The binder covered a patch of loops on the F5/8 type C domain of human contactin-associated protein-like 4, a surface rich in serine and glycine and interspersed with charged and hydrophobic side chains.

Target sequence: CDDPLVSALPQASFSSSSELSSSHGPGFARLNRRDGAGGWSPLVSNKYQWLQIDLGERMEVTAVATQGGYGSSNWVTSYLLMFSDSGWNWKQYRQEDSIWGFSGNANADSVVYYRLQPSIKARFLRFIPLEWNPKGRIGMRIEVFGC

Starting minibinder, 91 residues: GLTPEELIELIAILGESLERAARRAQRAPDERLGEDLQSFSGILQDYEKALRQLERVAREEGASEEARRAIREARRIARRHRRLLRRLERQ

The predicted pose of the binder on its target:
């Protein structure tokens, strides 16, 4: 149960709190892609932004991977995950009863991968940037793995 | 809507993305050229849109000296990149 779930999804499955321009929209946030501006960036870089994926149905999510924006100074250095079956009732991802913060990227292009233990069973995921490259902005590409 | 100051900042940020996309398209191997041209073109359209919005706000509210300088520079940058894009598309 480690199939990439996001790479085959249509652009309509991606949404976000905001986008810097149409070239920075959530639909450009696919791992290892370089199209558009090379990833998603919100209009303002702060801790209230989110990138959302609709998996289309309730799935088991076993891992996540992130990159920054291709060829840029824009990458997220830490983030939270939230998930939902409905798109309006959201839960935060926890490990050992604590809200789990992920250490993200240290550059634009290296992939950082985390297996989720426990796994998530949900239809919707949100990546919530908390910190990012101080010499740049939020920039993200992502993949989600499961079945 | 965005203020003139916010639009000036947006144009600067898009300009960085535009320069990178242009360099990628100029250096693209044949198998990537189409995708890199589409990226260059999309960012240029966003840049031109932001420029037109700043021009509109400057007409309606009176242009500061900062806004006038930003508009002149952005017009030069947009024209140069539009010409480059057209050349690359013809190859």
């Amino acid at each position: 149960c480690d199939d990439p779930l996001v790479s085959a999804l249509p652009q309509a499955s991606f949404s976000s709190s905001s986008e810097l321009s149409s070239s920075h929209g959530p639909g450009f946030a696919r791992l290892n892609r370089r199209d558009g501006a090379g990833g998603w960036s919100p209009l303002v870089s702060n801790k209230y932004q989110w990138l959302q994926i609709d998996l289309g149905e309730r799935m088991e999510v076993t891992a996540v991977a992130t990159q920054g924006g291709y060829g840029s100074s824009n990458w997220v250095t830490s983030y939270l995950l939230m998930f939902s079956d409905s798109g309006w009732n959201w839960k935060q991802y926890r490990q050992e009863d604590s809200i789990w913060g992920f250490s993200g990227n240290a550059n634009a292009d290296s992939v950082v991968y985390y297996r989720l233990q426990p796994s998530i069973k949900a239809r919707f995921l949100r990546f919530i940037p908390l910190e990012w490259n101080p010499k740049g902005r939020i920039g993200m590409r992502i993949e989600v793995f499961g079945c | 809507g965005l203020t003139p100051e916010e639009l000036i900042e947006l144009i600067a940020i898009l300009g960085e993305s535009l320069e990178r996309a242009a360099r990628r398209a100029q250096r693209a191997p044949d198998e990537r050229l189409g995708e890199d041209l589409q990226s260059f073109s999309g960012i240029l359209q966003d840049y031109e849109k932001a420029l037109r919005q700043l021009e509109r706000v400057a007409r309606e509210e009176g242009a500061s000296e900062e806004a006038r300088r930003a508009i002149r520079e952005a017009r030069r940058i947009a024209r140069r990149h539009r010409r480059l894009l057209r050349r690359l598309e013809r190859q």

Every statement about binding rests on a prediction, and both structures and outcomes were computed rather than measured. At the start, binder helix 1 lay against target L20, R137 and the Y70–S72 loop, while helix 2 met target S21–S23 and R34–A37. Each variant was made by editing the best binder so far, termed the parent sequence.

The first edit, R32E, replaced a helix 2 arginine that rested against the like-charged target R34. The variant gained predicted affinity and became the parent sequence. E32 still lay against R34, so relief of charge repulsion probably explained the gain, which came despite a lost hydrogen bond between binder D46 and target S22.

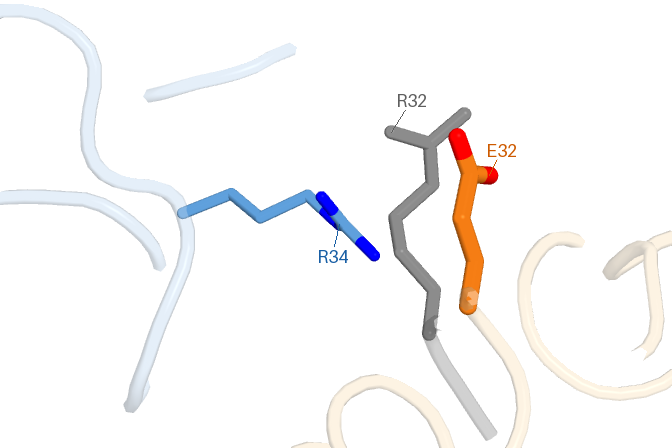
R32E beside target R34, with the old side chain in gray, the new one in orange and the target residue in blue. Here and below, any dashes link polar atoms that lie close in one sampled model; some don't hold up in repeat predictions, and the text doesn't count them.

E35R and S41R were paired on helix 2. Binder E35 had formed a salt bridge with target R34 and a hydrogen bond to the backbone of the like-charged D35, whereas S41 had no stable contact. Given these edits, the model expected essentially unaltered binding, and the parent sequence was retained. Neither arginine engaged the target, but a new salt bridge from binder E9 to target R137 may have offset the losses.

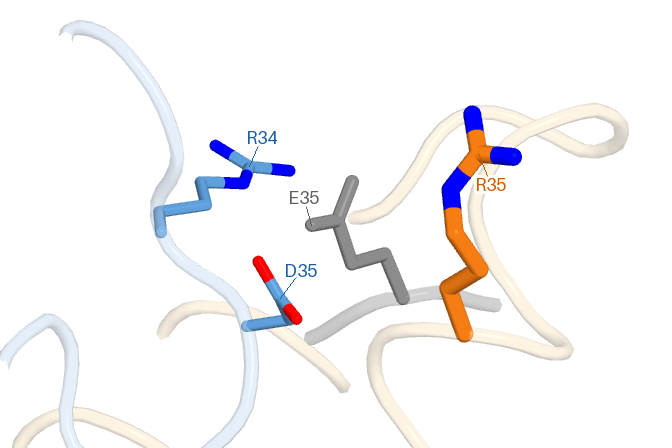
E35R with target R34 and D35.

S39T and D46L were evaluated together. Binder S39 had hydrogen-bonded to the backbone of target G36, and D46 to target S21 and S23. This binder was predicted to bind far more weakly than the parent sequence. It could not be placed reliably on the target. Leucine cannot reproduce the aspartate's hydrogen bonds, a plausible cause, although neither edit was tested alone.

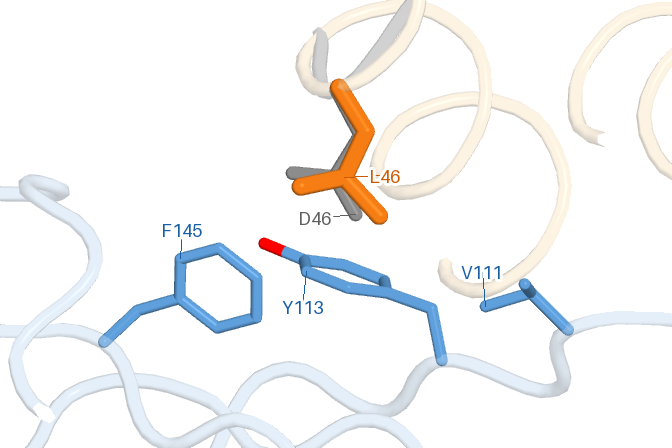
D46L with target V111, Y113 and F145, the old binder overlaid on the new pose.

E32I and G42L changed the glutamate lying against target R34 and a helix 2 glycine whose backbone hydrogen-bonded to target S23. The variant was expected to bind much more tightly than the parent sequence, and both edits were carried forward. L42 settled against target S23 and F28, while I32 only grazed R34. Binder R24 and I43 also gained contact with target R34 and G36, respectively. Hydrophobic contact with F28 offered a likely explanation, though this variant did not separate the edits.

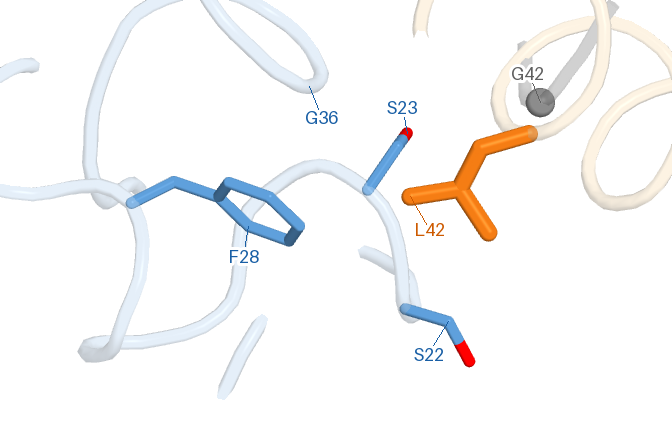
G42L with target S22, S23, F28 and G36.

The next variant combined A21I, I32E and I43V. On helix 1, A21 had made no lasting contact; on helix 2, I32 had brushed target R34 and I43 had rested on target G36 and A37. The variant gained slightly in predicted affinity and became the parent sequence. I21 and V43 both met A37, E32 formed a salt bridge with R34, and binder R20 gained a hydrogen bond to the target Y70 backbone, while L42 left target S23. The charge pairing may have helped, but no edit could be credited individually.

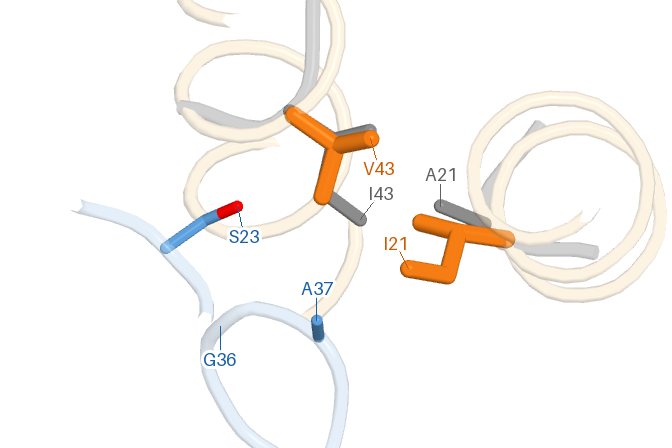
I43V and A21I with target S23, G36 and A37.

S39Q replaced the serine that sat against target D35 and G36 and hydrogen-bonded to the G36 backbone. Given this edit, the model expected greatly diminished binding, and the serine was kept. No dependable binding arrangement emerged. The longer, flexible polar side chain may have been unable to preserve the close hydrogen bond or supply a substitute.

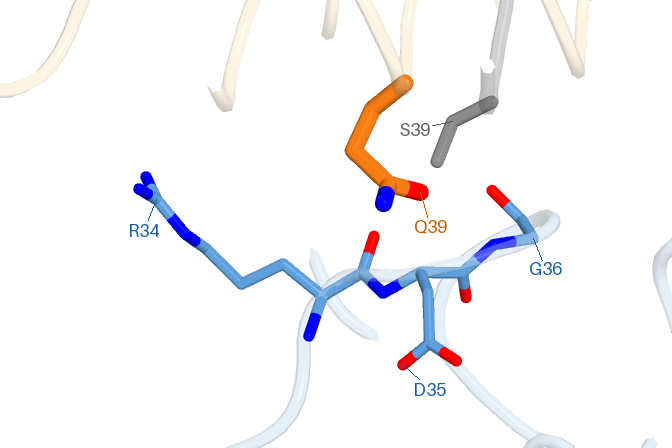
S39Q with target R34, D35 and G36.

D36W and V43E, both on helix 2, were evaluated next. D36 had formed a salt bridge with target R34, and V43 had contacted target A37. This binder was computed to bind far more weakly than the parent sequence, and its position on the target was uncertain. Either removing the salt bridge or putting a charge against the alanine methyl group could have been responsible.

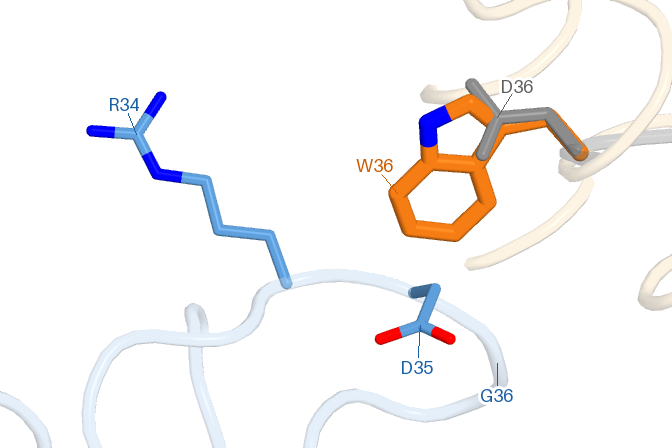
D36W with target R34, D35 and G36, the old binder overlaid on the new pose.

I21V shortened the helix 1 side chain resting on target A37. The variant was expected to bind more tightly than the parent sequence, which it replaced. V21 made only glancing contact with target G36, and binder I13 gained contact with target L20. The smaller residue may have let the helix seat better, although the local contacts did not clearly explain the gain.

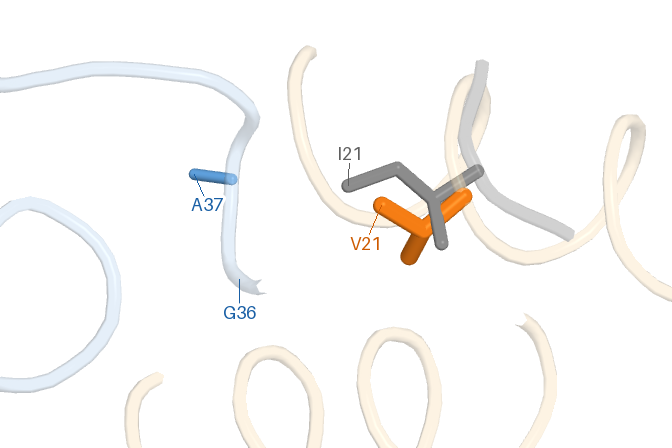
I21V with target G36 and A37.

L42G and E61Q altered the leucine lying on target F28 and a helix 2 glutamate with no stable target contact. The variant lost predicted affinity and was set aside. G42 recovered its backbone hydrogen bond to target S23 but did not reach F28, and among other shifts binder R24 lost its hold on target R34. Because position 61 remained out of contact, the result was consistent with a useful role for leucine at 42.

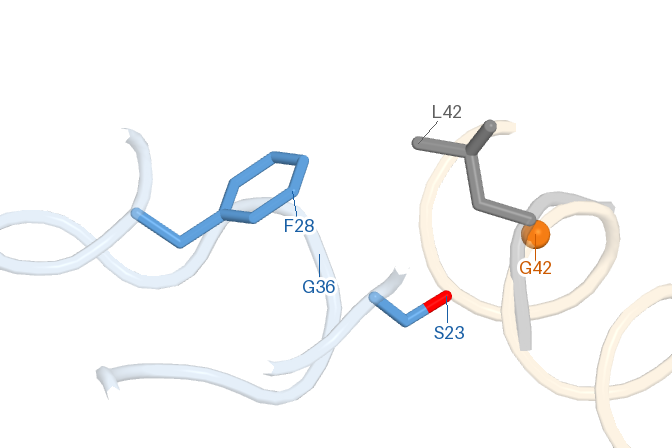
L42G with target S23, F28 and G36.

I13H, S39D and V43Y were made together. Binder I13, on helix 1, had touched target L20 and R137, while S39 and V43 had met the target's D35–A37 stretch. Given these edits, the model expected sharply diminished binding, and none was kept. The modelled complex was too uncertain to assign contacts. Repulsion between D39 and target D35, crowding by Y43 or lost hydrophobic contact at 13 could each have contributed.

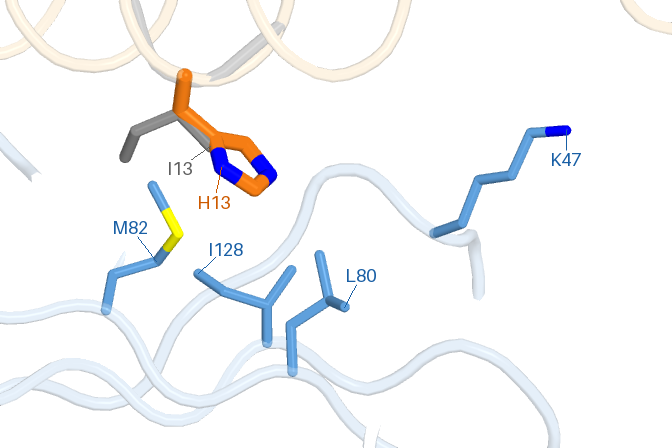
I13H with target K47, L80, M82 and I128, the old binder overlaid on the new pose.

I13D, R20V and R24N were evaluated on helix 1. I13 had contacted target L20 and R137. R20 had hydrogen-bonded to the backbones of target A37 and Y70 and lain along G71 and S72, while R24 had touched target R34 and Y70 and bonded to the R34 backbone. This binder was predicted to bind about as strongly as the parent sequence, which was retained. D13 formed a salt bridge with R137 and N24 still met R34 and Y70, but V20 only skimmed Y70 and G71, and binder L42 left target F28. Better charge matching with the target arginines may have balanced the lost contacts.

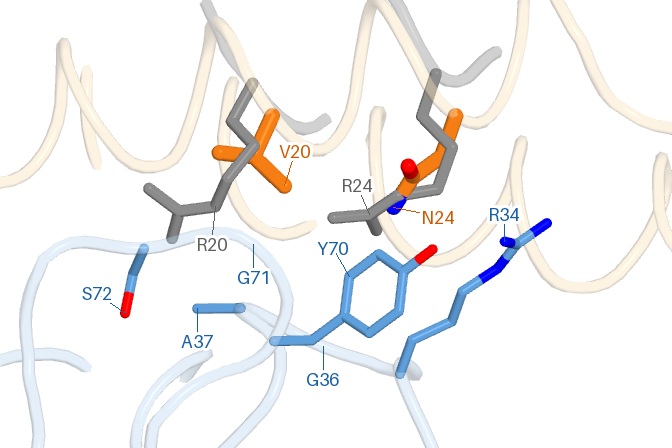
R24N and R20V with target R34, A37, Y70, G71 and S72.

R20L changed only the arginine bonded to the target A37 and Y70 backbones. The variant was expected to bind slightly more weakly than the parent sequence and was not adopted. L20 stayed against target G71 and S72 without those hydrogen bonds, suggesting that nonpolar contact preserved much of the arginine's contribution.

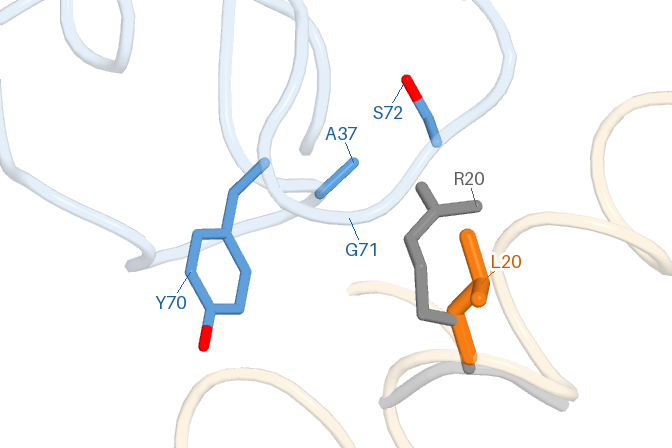
R20L with target A37, Y70, G71 and S72.

R20N put a short polar residue in place of the same arginine, which had spanned target A37 and Y70–S72. The variant lost predicted affinity, and R20 was kept. N20 bonded to the Y70 backbone but no longer reached A37, G71 or S72. Binder I13 also left target L20, although E9 gained a salt bridge with target R137. A hydrogen bond without the accompanying packing appeared insufficient.

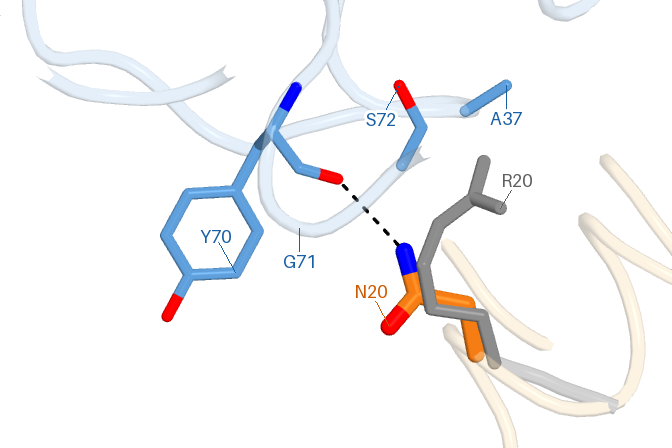
R20N with target A37, Y70, G71 and S72.

S39K and V43L enlarged the residues lying against target D35–G36 and A37, respectively. Given these edits, the model expected severely diminished binding, and neither was retained. No trustworthy placement was found. Lysine may have shared glutamine's difficulty at position 39, although an effect of L43 could not be excluded.

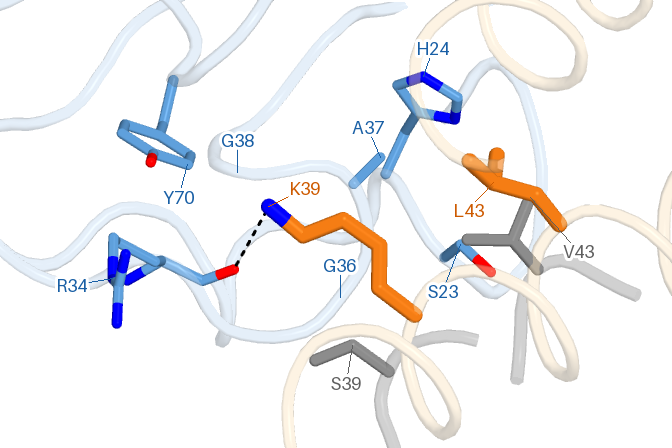
S39K and V43L with target S23, H24, R34, G36, A37, G38 and Y70.

S39W was evaluated alone, again replacing the serine bonded to the target G36 backbone. This binder was modelled to bind about as strongly as the parent sequence, which stayed in place. W39 lacked the hydrogen bond but lay across target F28, D35 and G36. Binder L42 regained contact with target S23, while R20 and R24 lost bonds to the target backbone. Aromatic packing probably compensated, implying that size alone did not explain the earlier results at 39.

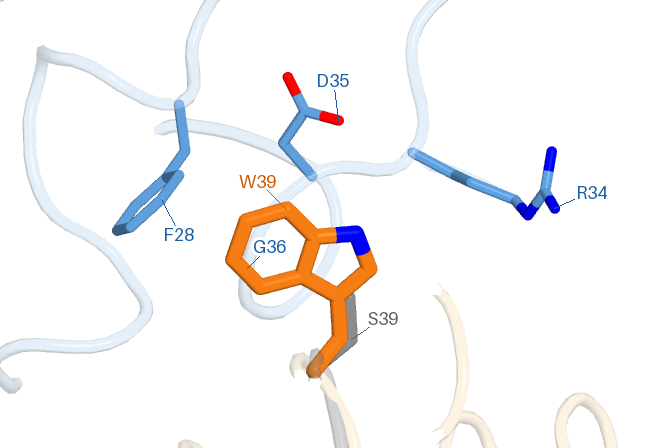
S39W with target F28, R34, D35 and G36.

The best design overall carried A21V, R32E, G42L and I43V. It was predicted to bind far better than the starting binder, with a confidently modelled interface.

Final sequence: GLTPEELIELIAILGESLERVARRAQRAPDEELGEDLQSFSLVLQDYEKALRQLERVAREEGASEEARRAIREARRIARRHRRLLRRLERQ

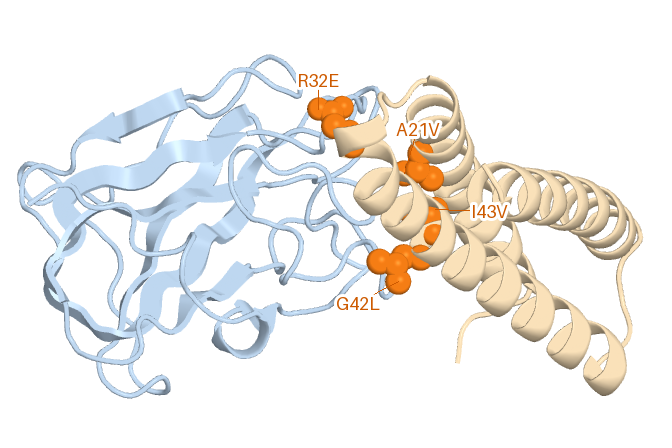
The final complex, with the target in pale blue, the binder in pale orange and side chains that differ from the start as orange spheres.

On binder helix 2, the predictions favored acidic residues at 32 and 36 facing target R34, leucine at 42 against target F28, and a compact hydrophobic residue at 43 over target A37. They also favored retaining D46 for hydrogen bonds to target S21–S23, and S39 for the target G36 backbone, with tryptophan a tolerated alternative at 39. On helix 1, they preferred valine to isoleucine at 21, and at 20 an arginine that both packed and hydrogen-bonded along target Y70–S72. Binder L10 and I13 covered target L20, while E16, S17 and R24 engaged target R137, H24 and R34, respectively. The predictions argued against arginine at 32, glutamine at 39, and asparagine or, mildly, leucine at 20. On the weaker evidence of combined edits, they also disfavored glycine at 42, charge at 39, charged or aromatic residues at 43, and removal of D36 or D46.